The target is the bacterial Cys-tRNA(Pro)/Cys-tRNA(Cys) deacylase.

Target sequence: MEFKNNVTRLLNSKKIPYRIHTYDYDAGIHSATEVAEAIGLPPAQVFKTLVVLADQPNHKPMLVVVPGPETLDLKALARAVGIKRARMASHDQAEALTGLQTGGISPLALINRGFSVYLDHRALAFETIAVSAGQRGANVELPVQALIKLVGARVIRL

Starting minibinder sequence: SRDERLSTEVSRAMYRFLRQPGALERFDPYVEELLRFLRRKGASPELVRRFHERMMRAKPALEELDEAERR

This is the structural model for those sequences.
Amino acid sequence: MEFKNNVTRLLNSKKIPYRIHTYDYDAGIHSATEVAEAIGLPPAQVFKTLVVLADQPNHKPMLVVVPGPETLDLKALARAVGIKRARMASHDQAEALTGLQTGGISPLALINRGFSVYLDHRALAFETIAVSAGQRGANVELPVQALIKLVGARVIRL
Amino acid sequence: SRDERLSTEVSRAMYRFLRQPGALERFDPYVEELLRFLRRKGASPELVRRFHERMMRAKPALEELDEAERR
């Protein structure tokens, strides 16, 4: 294995099979669909992690994991979660809350960091999905059920 | 390989199916349809079994979504 970080160490320690896909972020490959093309996976199988805030005091920030081609419907999210209103964290808020760069935000890197994790139910169509490995230029492909268990994701319909 | 190609095809079909309204009511018959497709196209018995087991493992989470919609 060529690539190593805290995420790969976690997956190794849990004996979860995975595959690393690297891509050239600095060459302008930024969106999840661009990443999918670069690493040779179907676009719907490469998931993006969005940082979302509830418009309620004391609600934990949310990591919402959705297929790369899909646009997050904030009203659908609010209904699925059971909150009044959701809003996207700004670029700066997402980085401040996670300690990660945008393009490198991963639920696997944020375990026990105070986030509620939600996974689009369409992930269940695949045996594996790819998410960021917690830094720009690397995605990790792992079994969907293992991801759900490891990050404590709640599956939702968006 | 044939199994890899067929596995990709049924995953994409299931992805499109899960986007449809009312998909959860039709989940079981649709899984059976995809199992028949795999057998017809010469998928290995192992691929057929793995796909079936994967869908049955996913089913409780999908049923929970259906219950949440009724609330």

All structures and binding effects described here are predicted by computation, and none has been measured in the laboratory.

Were the binder to take on R19W, the predicted result would be a large loss of binding. Binder Arg19, in helix 1, forms a salt bridge with target Glu70 and lies against the like-charged target Arg122. The tryptophan design cannot be placed reliably on the target, perhaps because a bulky ring suits this charged site poorly.

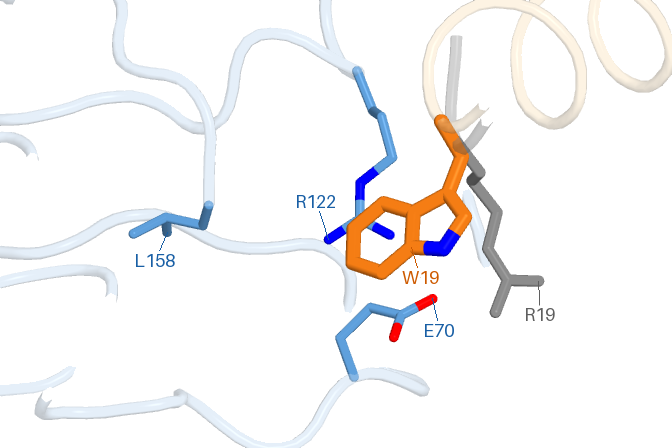
R19W beside target Glu70, Arg122 and Leu158, with the old side chain in gray, the new one in orange and target residues in blue. Only one of the repeated predictions is pictured each time, with dashes for its possible hydrogen bonds; the text goes by what most predictions agree on, which may be fewer bonds.

It would seem that Y15E, also in helix 1, leaves predicted affinity lower. Binder Tyr15 rests against target Ala44, Pro67, Arg122 and Phe126 and hydrogen-bonds to target Glu70. Glutamate loses the proline contact and the hydrogen bond, suggesting that it cannot replace the ring's broad surface or its hydroxyl. The starting design remains the parent sequence.

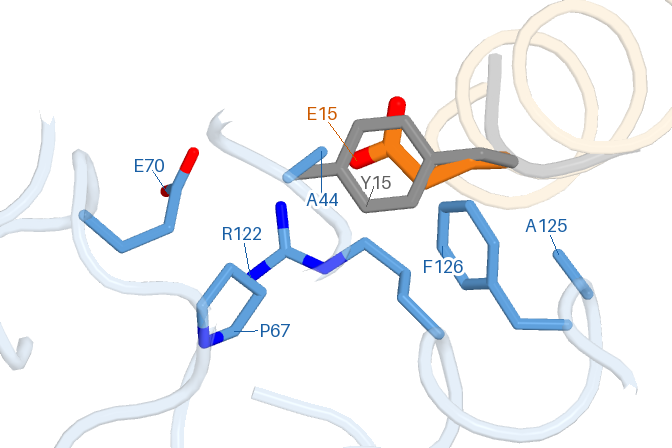
Y15E among target Ala44, Pro67, Glu70, Arg122 and Phe126.

With Y15K introduced, computed affinity falls sharply, and no dependable bound arrangement emerges. Since side chains of either charge fare worse than binder Tyr15, the site probably favors the shape and chemistry of tyrosine over a flexible, charged chain.

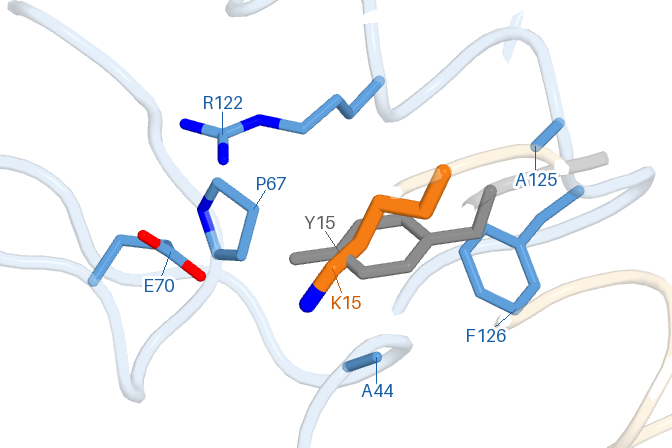
Y15K among target Ala44, Pro67, Glu70, Arg122 and Phe126.

What Y30E does to predicted binding, relative to the parent sequence, is improve it. Neither residue at this helix 2 position makes a lasting contact with the target, so direct contacts do not explain the gain. Elsewhere, binder Arg50 gains a salt bridge with target Glu127, and binder Arg19 stops resting on target Arg122. Y30E is carried forward.

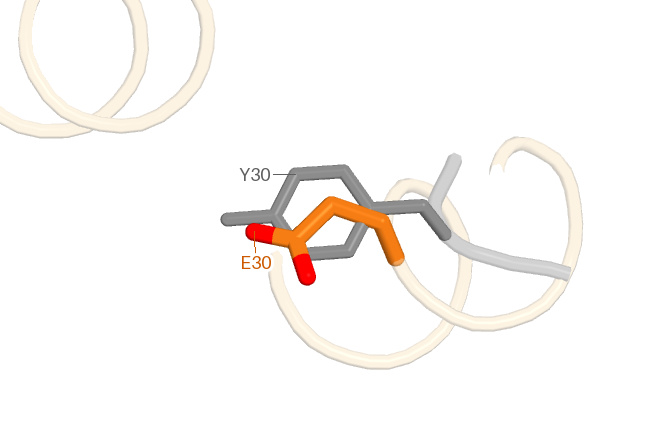
Y30E, with no target residue near enough to be drawn.

Were the new parent sequence to take on R19Q, the expected result would be improved binding. Glutamine gives up the salt bridge with target Glu70, but it lies against target Arg122 and hydrogen-bonds to it. Replacing repulsion between two arginines with a hydrogen bond plausibly outweighs the lost bridge, as well as a lost contact between binder Arg12 and target Pro42. R19Q is retained.

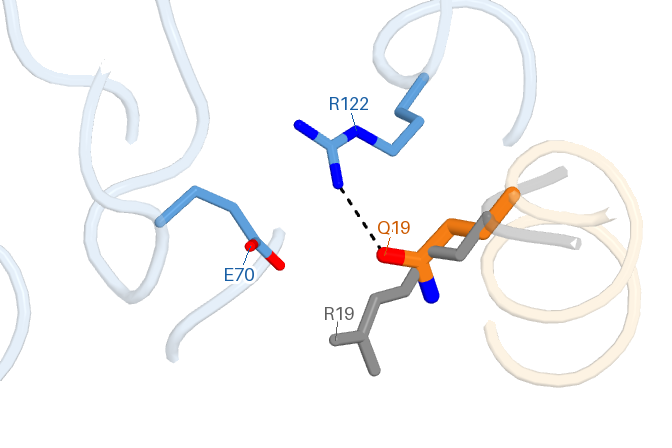
R19Q beside target Glu70 and Arg122.

The helix 3 mutation E69W would seem to leave modelled affinity about where it was. Binder Glu69 lies against target Arg157 in a salt bridge, whereas tryptophan only grazes target Arg79, and binder Leu65 also loses touch with Arg157. This salt bridge may therefore contribute little. The mutation is not kept.

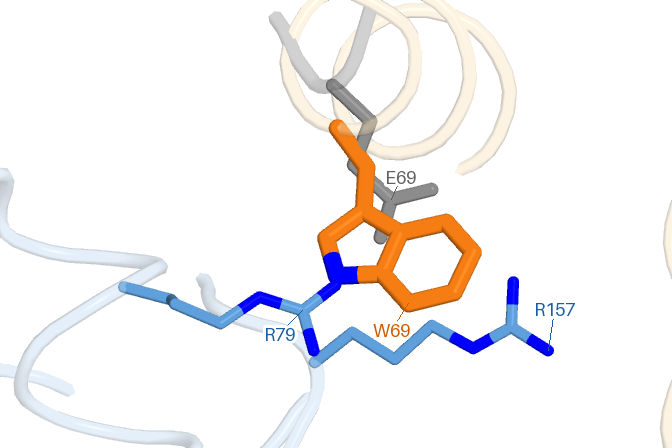
E69W with target Arg79 and Arg157.

With L18K introduced in helix 1, predicted affinity drops steeply. Binder Leu18 sits against target Arg122 and Ala125, and its backbone hydrogen-bonds to target His121. The lysine design has no reliable placement, possibly because it brings a positive charge to a partly nonpolar site beside an arginine.

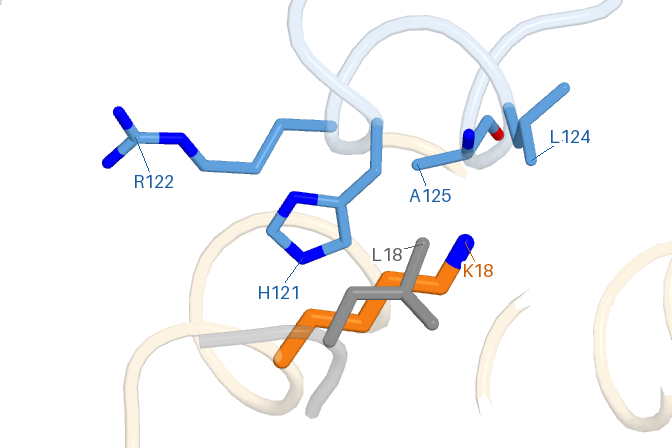
L18K with target His121, Arg122, Leu124 and Ala125.

What S11I and E69Q together do to computed binding is reduce it greatly. In helix 1, binder Ile11 still touches target Phe126 but loses serine's hydrogen bond to the backbone of target Ala125. Binder Gln69 trades the salt bridge with target Arg157 for a hydrogen bond to that residue's backbone, and binder Asp66 loses its bridge to the same arginine. The tolerance of E69W casts suspicion on S11I, but neither mutation is isolated.

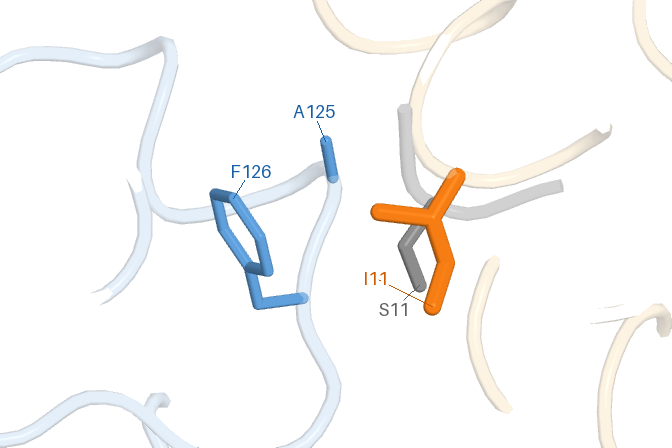
S11I beside target Ala125 and Phe126.

Were the binder to take on Y15A, a loss of binding would be expected. Of the tyrosine's target partners, alanine keeps only Phe126, and the hydrogen bond from binder Gln19 to target Arg122 also disappears. New contacts, including those of binder Thr8 and Arg12 with target Pro42, apparently fail to make up for the missing ring.

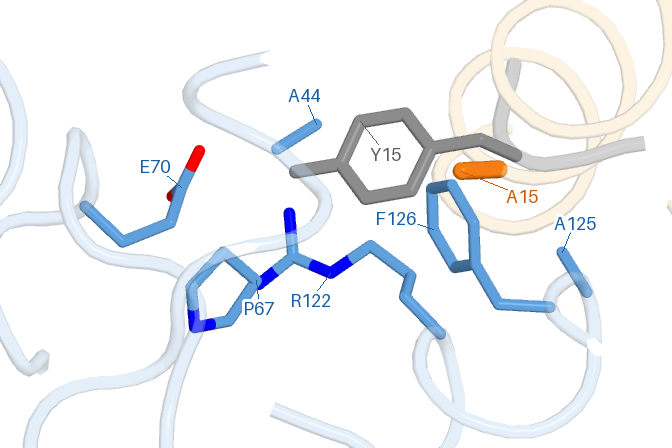
Y15A among target Ala44, Pro67, Glu70, Arg122 and Phe126.

It would seem that Y15E, now made in the parent sequence carrying Y30E and R19Q, leaves predicted affinity far lower. The contact with target Pro67 and the hydrogen bond to target Glu70 are again lost. An acidic side chain near that glutamate may add to the cost.

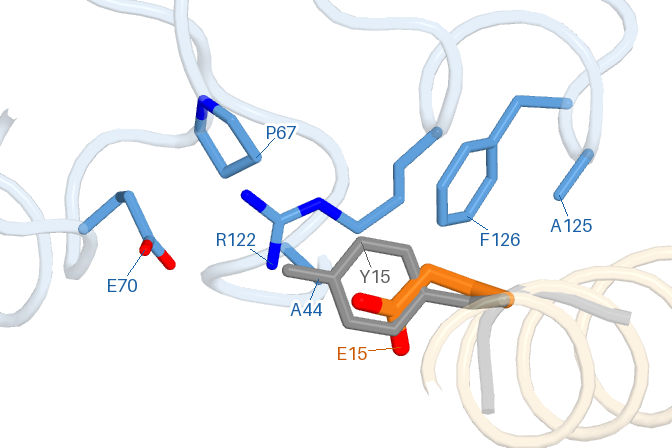
Y15E with target Ala44, Pro67, Glu70, Arg122, Ala125 and Phe126.

With A61I introduced in helix 3, modelled affinity rises. Binder Ala61 only brushes target Leu124, whereas isoleucine settles against both Leu124 and Val155 of the target. The larger side chain probably fills nonpolar space between a target helix and strand, and the gain comes despite loss of the bridge from binder Arg50 to target Glu127. A61I joins the parent sequence.

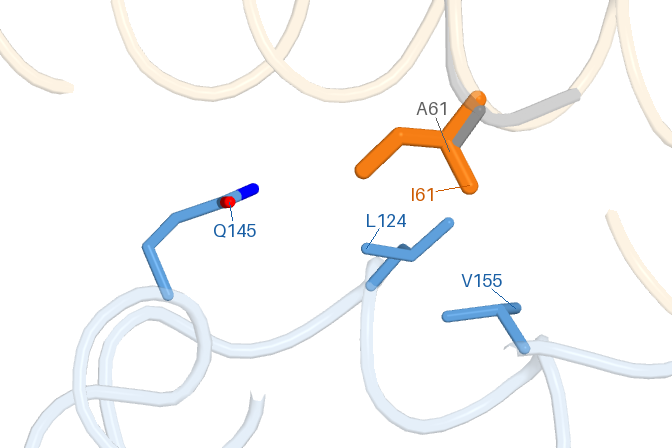
A61I with target Leu124, Gln145 and Val155.

The effect of M14F with Y15L, both in helix 1, is to reduce predicted binding greatly. Binder Phe14 adds target Leu124 to the methionine's contact with target Ala125. Binder Leu15 touches target Arg122, Ala125 and Phe126 but no longer reaches Ala44, Pro67 or Glu70. Losing the tyrosine is a likely cause, although the share due to M14F is unknown.

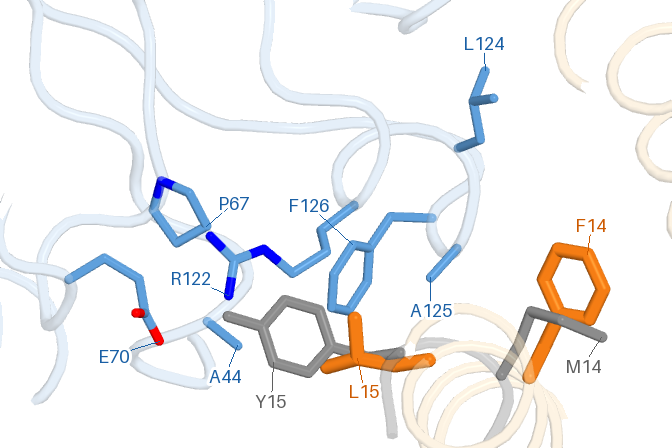
M14F and Y15L with target Ala44, Pro67, Glu70, Arg122, Leu124, Ala125 and Phe126.

Were the parent sequence, now carrying A61I, to take on L18K, the computed result would be a large loss of binding. Lysine keeps the contact with target Ala125 and hydrogen-bonds to the backbone of target Leu124. It forfeits leucine's packing against target Arg122 and Leu124 and the backbone hydrogen bond to target His121, consistent with a preference for a nonpolar side chain here.

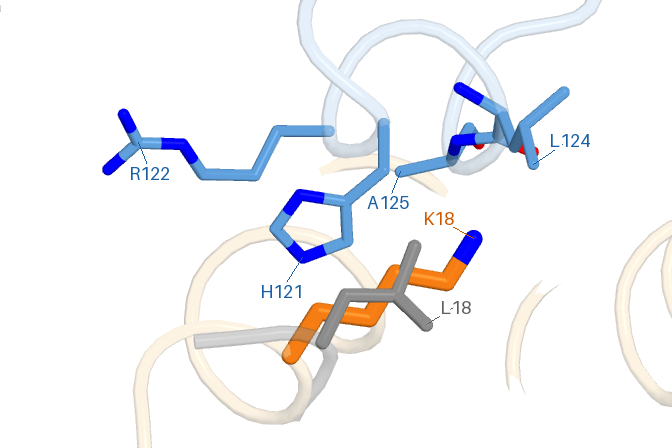
L18K beside target His121, Arg122, Leu124 and Ala125.

It would seem that Y15N combined with R54I leaves predicted affinity much lower. Binder Asn15 touches target Phe126 and hydrogen-bonds to the backbone of target Arg122, but appears too short to span the tyrosine's site. In helix 3, binder Ile54 keeps the arginine's contact with target Glu127 and loses that with Phe126. This design alone cannot separate the two effects.

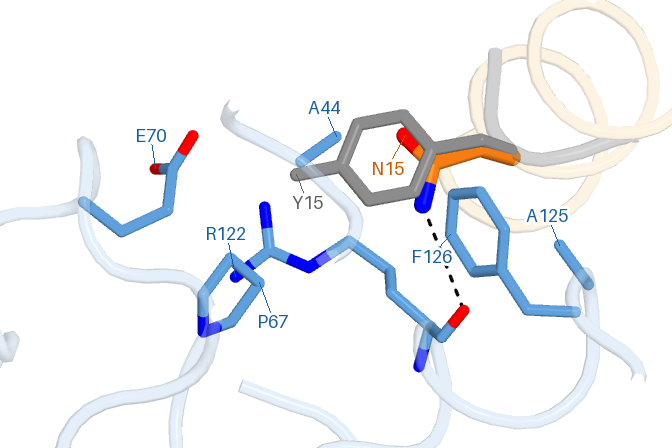
Y15N among target Ala44, Pro67, Glu70, Arg122 and Phe126.

With T8M and Q19E introduced in helix 1, computed affinity holds roughly steady. Binder Met8 rests on target Pro42, which threonine scarcely reaches. Binder Glu19 forms a salt bridge with target Arg122 but lies near the like-charged target Glu70, which loses its hydrogen bond to binder Tyr15. Gains and losses may cancel, and neither mutation is kept.

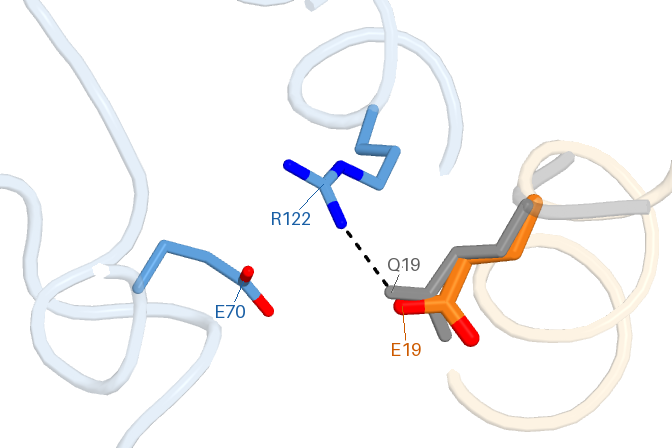
Q19E beside target Glu70 and Arg122.

What R54I alone does to predicted binding is essentially nothing. Isoleucine again touches target Glu127 without reaching target Phe126, while binder Arg50 regains its bridge to that glutamate. The result points to Y15N as the main liability in the earlier pair. The parent sequence is unchanged.

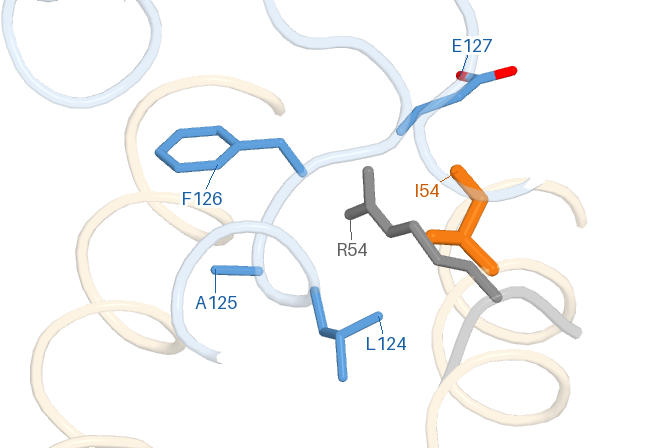
R54I with target Leu124, Ala125, Phe126 and Glu127.

Were the binder to take on Y15M and L62N, a severe loss of binding would be expected. The pair removes both the tyrosine ring and a helix 3 leucine that lies against target His121 and Leu124. The bound arrangement is too uncertain to assign new contacts, and the loss cannot be divided between the mutations.

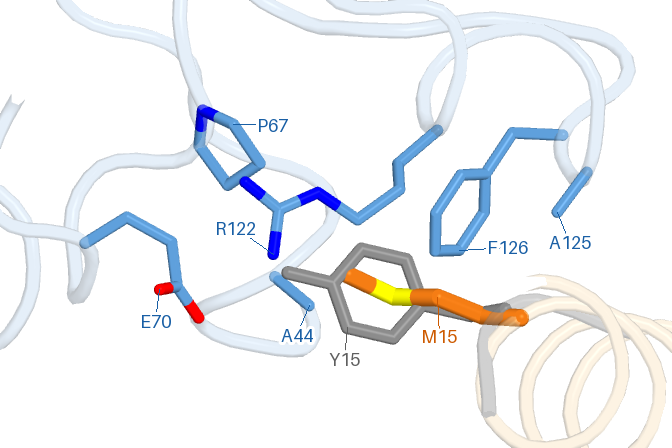
Y15M among target Ala44, Pro67, Glu70, Arg122 and Phe126.

It would seem that R54N and L65V, both in helix 3, leave modelled affinity higher. Binder Asn54 exchanges packing against target Phe126 for a hydrogen bond to its backbone and still touches target Glu127, to which binder Arg50 again forms a salt bridge. Binder Val65 trades target His121 for Val155 while keeping target Ile156 and Arg157. Either shorter side chain may fit better, but neither is tested alone. Both are carried forward.

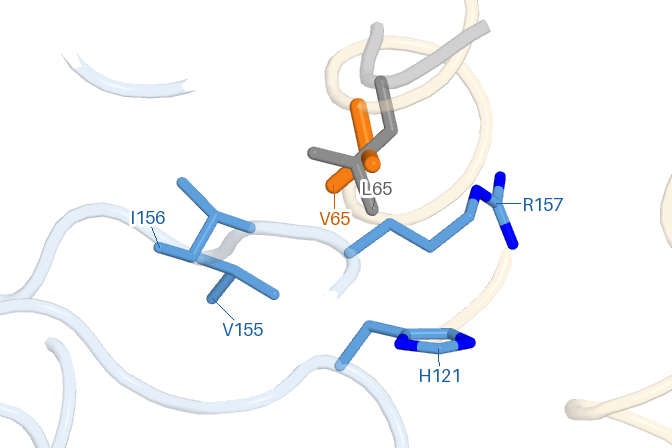
L65V with target His121, Val155, Ile156 and Arg157.

With I61V introduced, predicted affinity holds about steady. Valine preserves the contacts with target Leu124 and Val155, suggesting that either branched side chain is large enough for this patch. The parent sequence keeps Ile61.

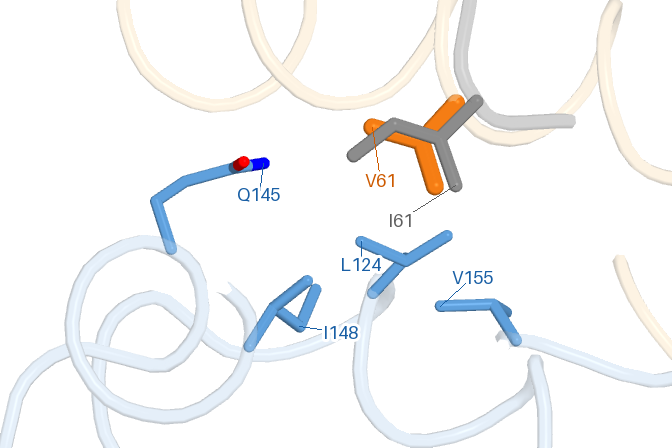
I61V with target Leu124, Gln145, Ile148 and Val155.

The best design overall carries R19Q, Y30E, R54N, A61I and L65V. It is predicted to bind far better than the starting design, and its interface is modelled with confidence.

Final sequence: SRDERLSTEVSRAMYRFLQQPGALERFDPEVEELLRFLRRKGASPELVRRFHENMMRAKPILEEVDEAERR

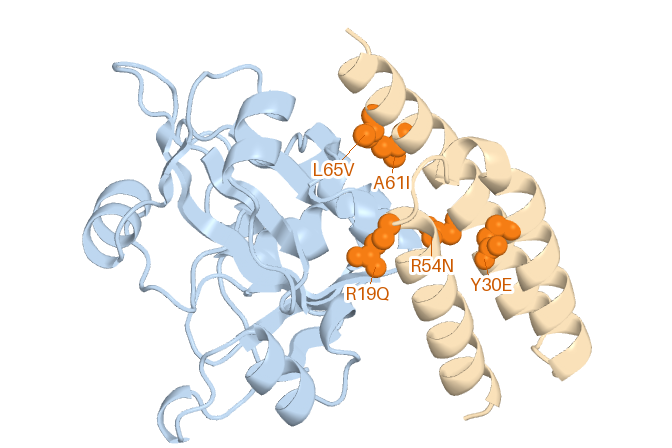
The final complex, with the target in pale blue, the binder in pale orange and side chains that differ from the start as orange spheres.

Against this target, the predictions favor an interface carried by binder helices 1 and 3. In helix 1, they favor tyrosine at position 15, spanning target Ala44, Pro67, Arg122, Ala125 and Phe126 and hydrogen-bonding to Glu70, with leucine at position 18 beside it. Binder position 19, next to target Arg122, does better with glutamine than arginine, and glutamate is tolerated alongside T8M. On weaker evidence, binder Ser11 is worth keeping for its hydrogen bond to the target backbone.

In helix 3, the predictions favor isoleucine or valine at position 61, over target Leu124 and Val155. Binder Leu62 adjoins this nonpolar contact, and binder Asn54 and Val65 are favored as a pair, while position 69 can give up its salt bridge at little predicted cost. Glutamate is also preferred to tyrosine at binder position 30 in helix 2, for reasons the contacts leave unclear. The changes to avoid in the binder are charged, small or other nonaromatic replacements for Tyr15, lysine at position 18, tryptophan at position 19, and S11I combined with E69Q.